# Designing a minibinder against DarP

This site on DarP, a dual-action ribosomal maturation protein from Shewanella sp., poses a problem of mixed chemistry. Its helices display acidic and basic side chains among histidines, a tyrosine and small nonpolar patches, so a binder must cover the surface while compensating the polar groups it shields from water. The structures and binding outcomes here are all computed, not measured.

Target sequence: MKIVGDSEHFKQPYDSDEEYVSKTEDKRDCEAAQKVGMELVSLSKTQLDKIELDEHLYDSIQQAHKIKPKTEAYRRHMQYIGKLMRHVDVEPIKAALAVVLNKNSNETAKLQIFEKMRERLLSQGDSEIQTLVEHYPQLDRQKLRTLVRQATKELAKGPESKSSKELFKYLRSEIQD

Starting minibinder, 63 residues: DEEQKKINAIKIDILNYMHKGALRMMAEVEEEGPTKENKAIIATLSYILDMLMARLDELYPLQ

Structure prediction before any mutation:
Amino acid sequence: MKIVGDSEHFKQPYDSDEEYVSKTEDKRDCEAAQKVGMELVSLSKTQLDKIELDEHLYDSIQQAHKIKPKTEAYRRHMQYIGKLMRHVDVEPIKAALAVVLNKNSNETAKLQIFEKMRERLLSQGDSEIQTLVEHYPQLDRQKLRTLVRQATKELAKGPESKSSKELFKYLRSEIQD
Amino acid sequence: DEEQKKINAIKIDILNYMHKGALRMMAEVEEEGPTKENKAIIATLSYILDMLMARLDELYPLQ
Repeated sequence: MKIVGDSEHFKQPYDSDEEYVSKTEDKRDCEAAQKVGMELVSLSKTQLDKIELDEHLYDSIQQAHKIKPKTEAYRRHMQYIGKLMRHVDVEPIKAALAVVLNKNSNETAKLQIFEKMRERLLSQGDSEIQTLVEHYPQLDRQKLRTLVRQATKELAKGPESKSSKELFKYLRSEIQD
Repeated sequence: DEEQKKINAIKIDILNYMHKGALRMMAEVEEEGPTKENKAIIATLSYILDMLMARLDELYPLQ
């Protein structure tokens, strides 16, 4: 038999013992690729259409929506998508996923931040007004004081307050990125 | 070795097409319900899918 020294060079335990880190990184890369594939399958069609995917991968993700979950066919299809993900450059796809998912999350988070600011203003009054003006000098101290006082009076009479809504709009407009 | 890369791409396309067909057939059989005959068909399709996936693993470039 001819010598096939090149074909006998493969990853051996000798290479892998000091490359346990390498095998761990490979396992994490495989898990990361499968996770990205699962995230792509979870997207709506509108969200998925915003991500550039090759035709085969796009078709495979679309096919997952036609298969009943918790079946052997679905399990195997998810494994197949995971394999496809390991053979494409996942970094652009991960970046596009972050944009699609974070855009909705960022808007919700921004609204929650302003809602919490308003809640602190209504509960803590002048001390929170001082804190916010120190961090956001563009805020008008007297306007904040007026809005908080009026909102507190309106909320004492019922669940609706025009001043509370105006306070939220004011914070959002002045603290806008 | 551009010719071999083209040959492998064709093989991958054919194997992916066959994998898609076998998987679709499995999903359809599963929707019919877990009869004795359908379970046997699913077992056969599972074997075919395993062979197709193993062949794809040999042809896809390593990371």

Each mutant is made from, and compared with, the best design so far, called the template. All mutations are in the binder.

1. Does the N16Y, E30S mutant outperform the template? No, it is predicted to bind far worse, and the template stays. On binder helix 1, N16 hydrogen-bonds to target Y80, while E30 rests against target T71 and E72 and hydrogen-bonds to the backbone of E72 and A73. The mutant has no reliable placement on the target. Tyrosine may crowd its site, or serine may fall short of the backbone, but the effects cannot be separated.

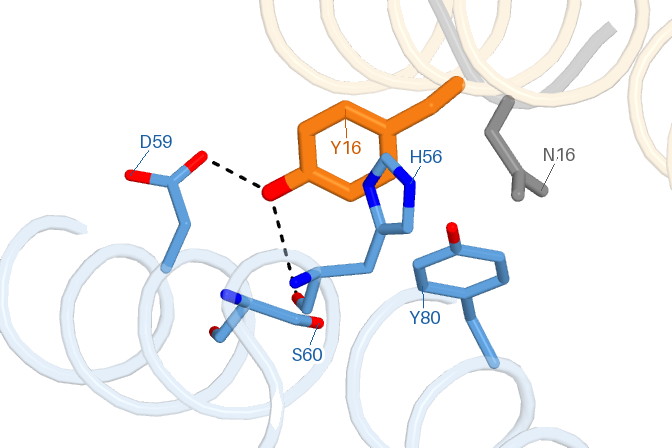
N16Y near target H56, D59, S60 and Y80, with the old side chain gray, the new one orange and target residues blue. Throughout, dashed lines are the polar contacts of just the one model drawn; the discussion ignores those that don't recur across predictions.

2. What is the verdict on Y17K with K20R: tighter, looser or the same? Tighter, by prediction, and both helix 1 mutations enter the template. Binder Y17 has no consistent partner, and K17 only grazes target H56. Binder K20 lies against target Q63, whereas R20 forms a salt bridge with target D59, hydrogen-bonds to H56, meets S60 and Y80, and makes a backbone hydrogen bond with Q63. Arginine's broad, charged tip plausibly suits this polar cluster, though either mutation could contribute.

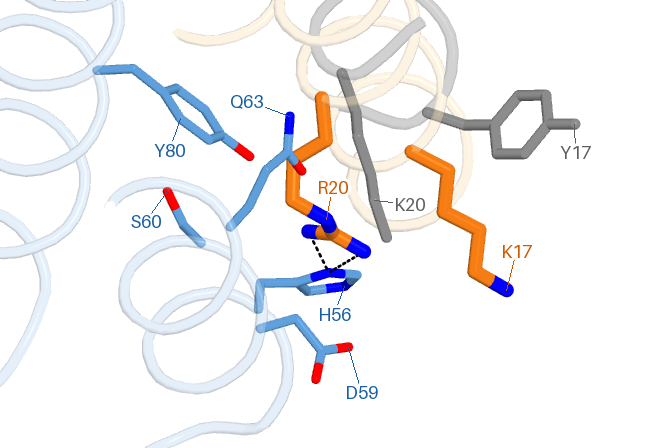
K20R and Y17K with target H56, D59, S60, Q63 and Y80.

3. Is the binder improved by L23Y? It appears not; predicted binding worsens greatly, and the template keeps leucine. Binder L23, on helix 1, nestles against target R76, H77 and Y80. With tyrosine, no trustworthy complex emerges, which suggests that a large, rigid ring does not fit this space.

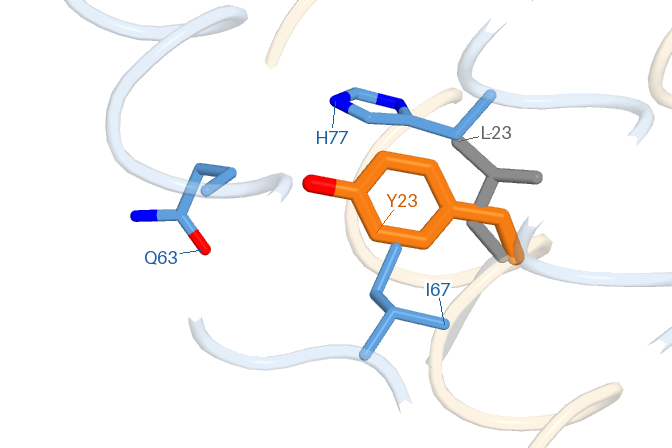
L23Y with target Q63, I67 and H77, the old binder overlaid on the new pose.

4. Which direction does binding move with H19N? Upward, in the prediction, so N19 joins the template. Both histidine and asparagine at this helix 1 position lean on target Y80. A compact amide may sit more comfortably beside the ring, but the contacts do not explain the gain.

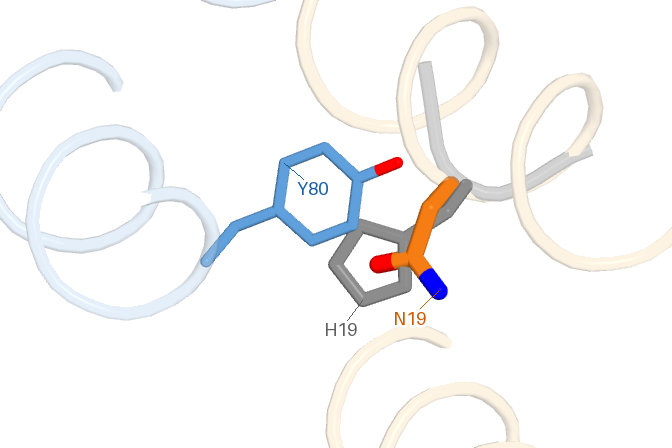
H19N beside target Y80, the old binder overlaid on the new pose.

5. Is there any binding benefit from N16H? Neither benefit nor harm is predicted, and the template is unchanged. Binder N16 touches target H56 and hydrogen-bonds with Y80, including through backbone. H16 keeps the H56 contact and hydrogen bonding to Y80, and adds packing against Y80 and L84. However, the backbone bond goes, as does the packing of binder R20 against target Y80. Gains and losses may cancel.

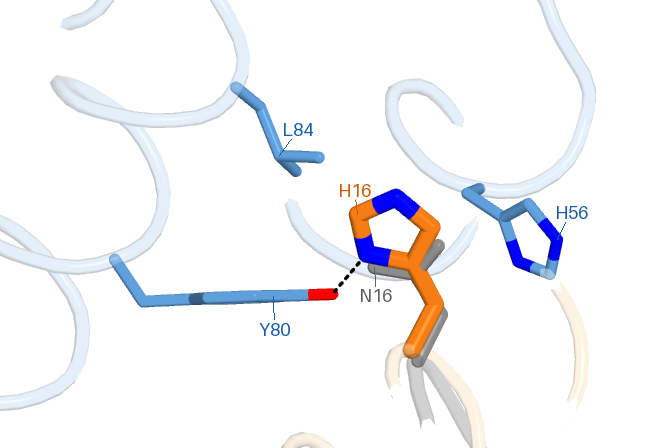
N16H with target H56, Y80 and L84.

6. Does N16Q affect how the binder holds the target? It seems to: modelled binding weakens, so N16 stays. Glutamine carries the same amide one carbon farther out. It hydrogen-bonds to target H56 and reaches L84, but retains only the backbone bond with Y80. Nearby, binder R20 loses its salt bridge to target D59. The longer reach probably disturbs this polar network, and new contacts elsewhere do not appear to compensate.

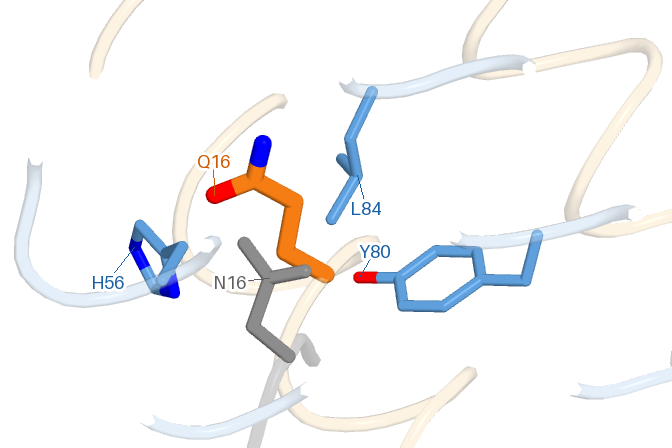
N16Q with target H56, Y80 and L84.

7. Does the N16H, R20K mutant outperform the template? No, it is predicted to underperform and is set aside. Binder H16 again meets target H56, Y80 and L84. Binder K20 keeps the salt bridge to target D59 but gives up arginine's links to H56, S60, Q63 and Y80. Since N16H alone is about neutral, R20K is the likely cause, implying that position 20 needs more than a positive charge.

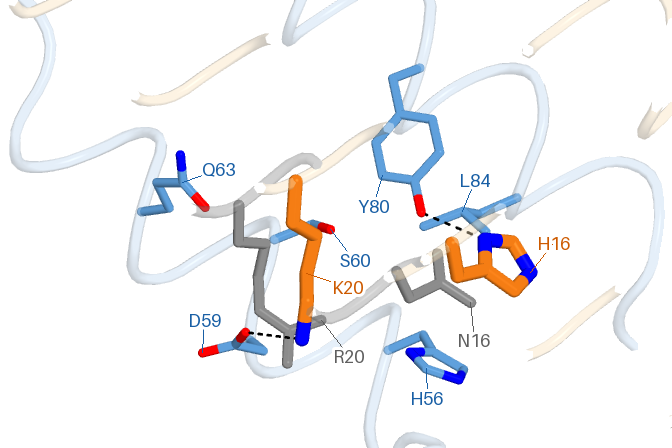
R20K and N16H with target H56, D59, S60, Q63, Y80 and L84.

8. Is binding tighter, looser or the same with Q63D? About the same, as computed, and the mutation is not kept. The binder's own Q63 ends its terminal loop and only brushes target R86; aspartate brushes R86 and H87. An acid near arginine could be attractive, but a chain end is probably too mobile and exposed to profit.

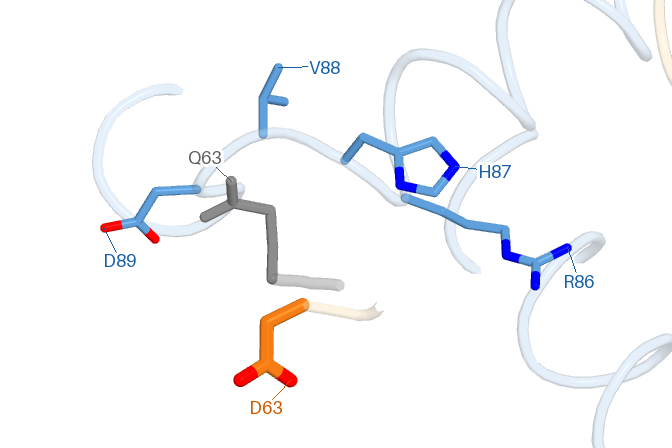
Binder Q63D with target R86, H87, V88 and D89.

9. Does D50F improve the binder? It appears not; expected binding falls steeply, and the template stands. On binder helix 2, D50 forms a salt bridge with target R76. Phenylalanine removes the charge and adds bulk, and the mutant finds no dependable binding position. Target R76 seems to need an acidic partner, although crowding could also matter.

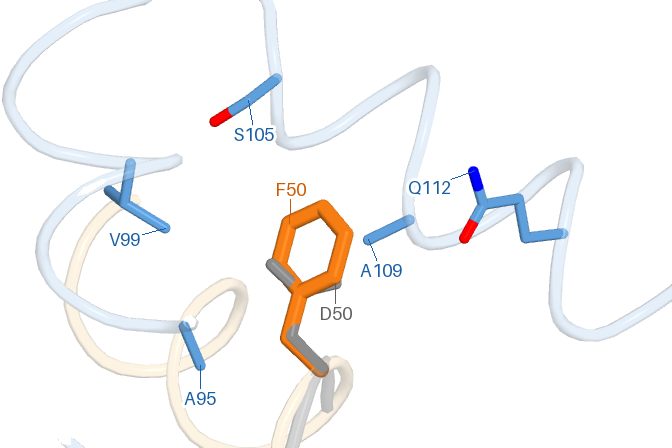
D50F with target A95, V99, S105, A109 and Q112, the old binder overlaid on the new pose.

10. Which way does binding move with N16Y and D57Y? Sharply downward, by prediction, and neither is carried forward. Binder N16 engages target H56 and Y80, while D57, on binder helix 2, forms a salt bridge with target K83. The mutant's placement is too uncertain to read new contacts. A crowded position 16, a lost charge pair or both could be responsible.

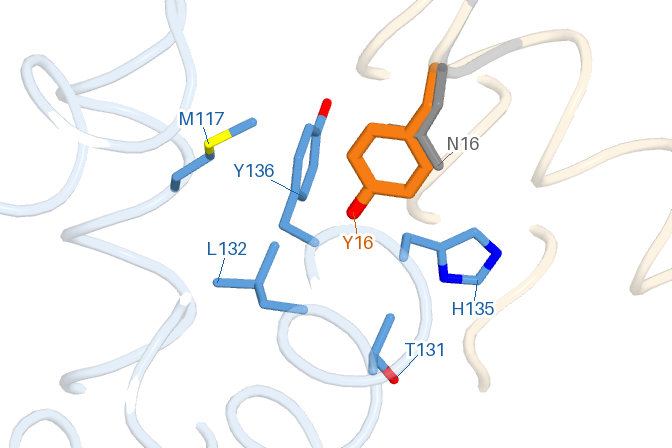
N16Y with target M117, T131, L132, H135 and Y136, the old binder overlaid on the new pose.

11. Does Y60K bring any binding benefit? None. It is a large predicted liability, so tyrosine stays. In the binder's terminal loop, Y60 lies against target L84 and H87, and with lysine no convincing complex forms. A flexible, charged chain is probably a poor substitute for a flat ring here, especially near the basic target residues K83 and R86.

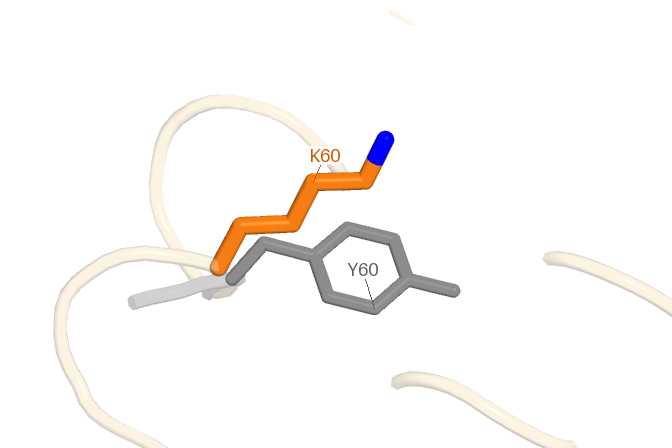
Y60K in close-up, the old binder overlaid on the new pose.

12. Does L23V make a difference to binding? It seems to: predicted binding improves slightly, and V23 enters the template. Leucine contacts target R76, H77 and Y80, whereas valine settles against A73 and H77. Binder R20 also gains a hydrogen bond to target Y80. A smaller nonpolar side chain may leave its neighbors more room, consistent with the poor showing of tyrosine here.

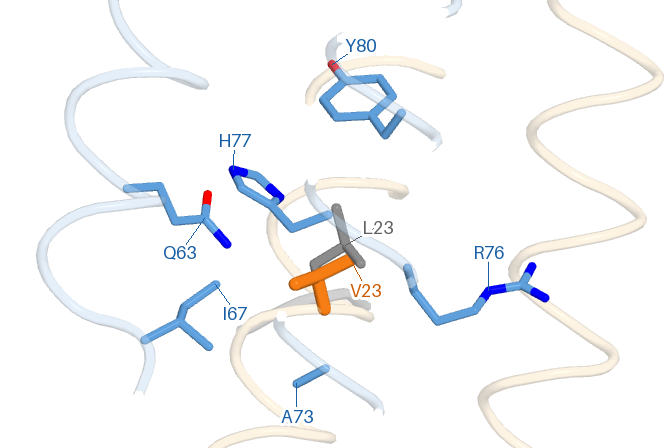
L23V with target Q63, I67, A73, R76, H77 and Y80.

13. Does the N16T, E30H mutant outperform the template? No, its computed binding is far weaker, and the template remains. The mutant cannot be placed with confidence. Threonine may not reproduce the bonds between binder N16 and target Y80, and histidine lacks the carboxylate that suits binder E30 to the backbone of target E72 and A73, at the start of a helix. Neither mutation is tested alone, so the cause stays open.

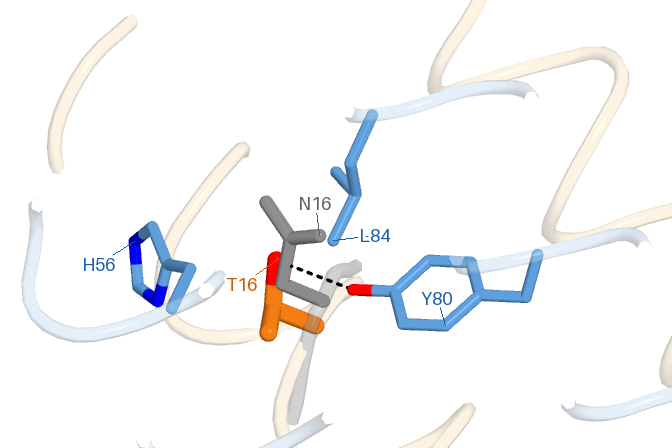
N16T with target H56, Y80 and L84.

14. What is the verdict on V23Y with D50N: tighter, looser or the same? Much looser, in the prediction, and both are discarded. Binder V23 fits against target A73 and H77, and binder D50 pairs with target R76; the mutant has no credible bound arrangement. Tyrosine at 23 is damaging by itself in an earlier template and may suffice here, so the cost of neutralizing D50 is unknown.

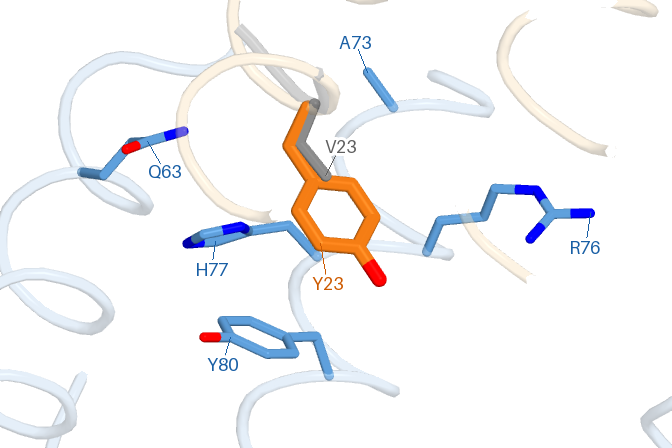
V23Y with target Q63, A73, R76, H77 and Y80, the old binder overlaid on the new pose.

The best design overall carries Y17K, H19N, K20R and L23V. Its interface is modelled with confidence, and it is predicted to bind far better than the starting design.

Final sequence: DEEQKKINAIKIDILNKMNRGAVRMMAEVEEEGPTKENKAIIATLSYILDMLMARLDELYPLQ

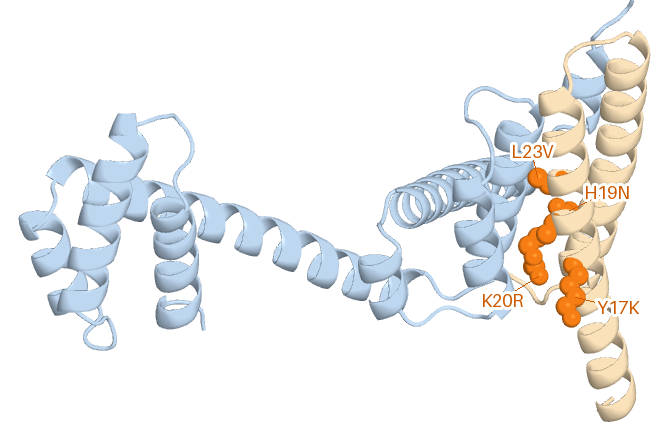
The whole final complex, with the target pale blue, the binder pale orange and side chains that differ from the start as orange spheres.

On binder helix 1, the predictions favor arginine at 20, linking target H56, D59, S60, Q63 and Y80. Beside target Y80, they favor asparagine at 19 and either asparagine or histidine at 16. Position 23 suits a compact nonpolar residue against target A73 and H77, with valine slightly ahead of leucine. Binder K17 touches target H56, but its separate value is untested.

Elsewhere, the predictions favor keeping binder D50 opposite target R76 and the ring of binder Y60 against target L84 and H87. Binder E30, at the target E72 and A73 backbone, and binder D57, opposite target K83, also look worth keeping, though that evidence comes only from paired mutations. The changes to avoid, by these predictions, are a bulky ring at 23 or 50, lysine at 20 or 60, and glutamine at 16, where tyrosine and threonine are also suspect.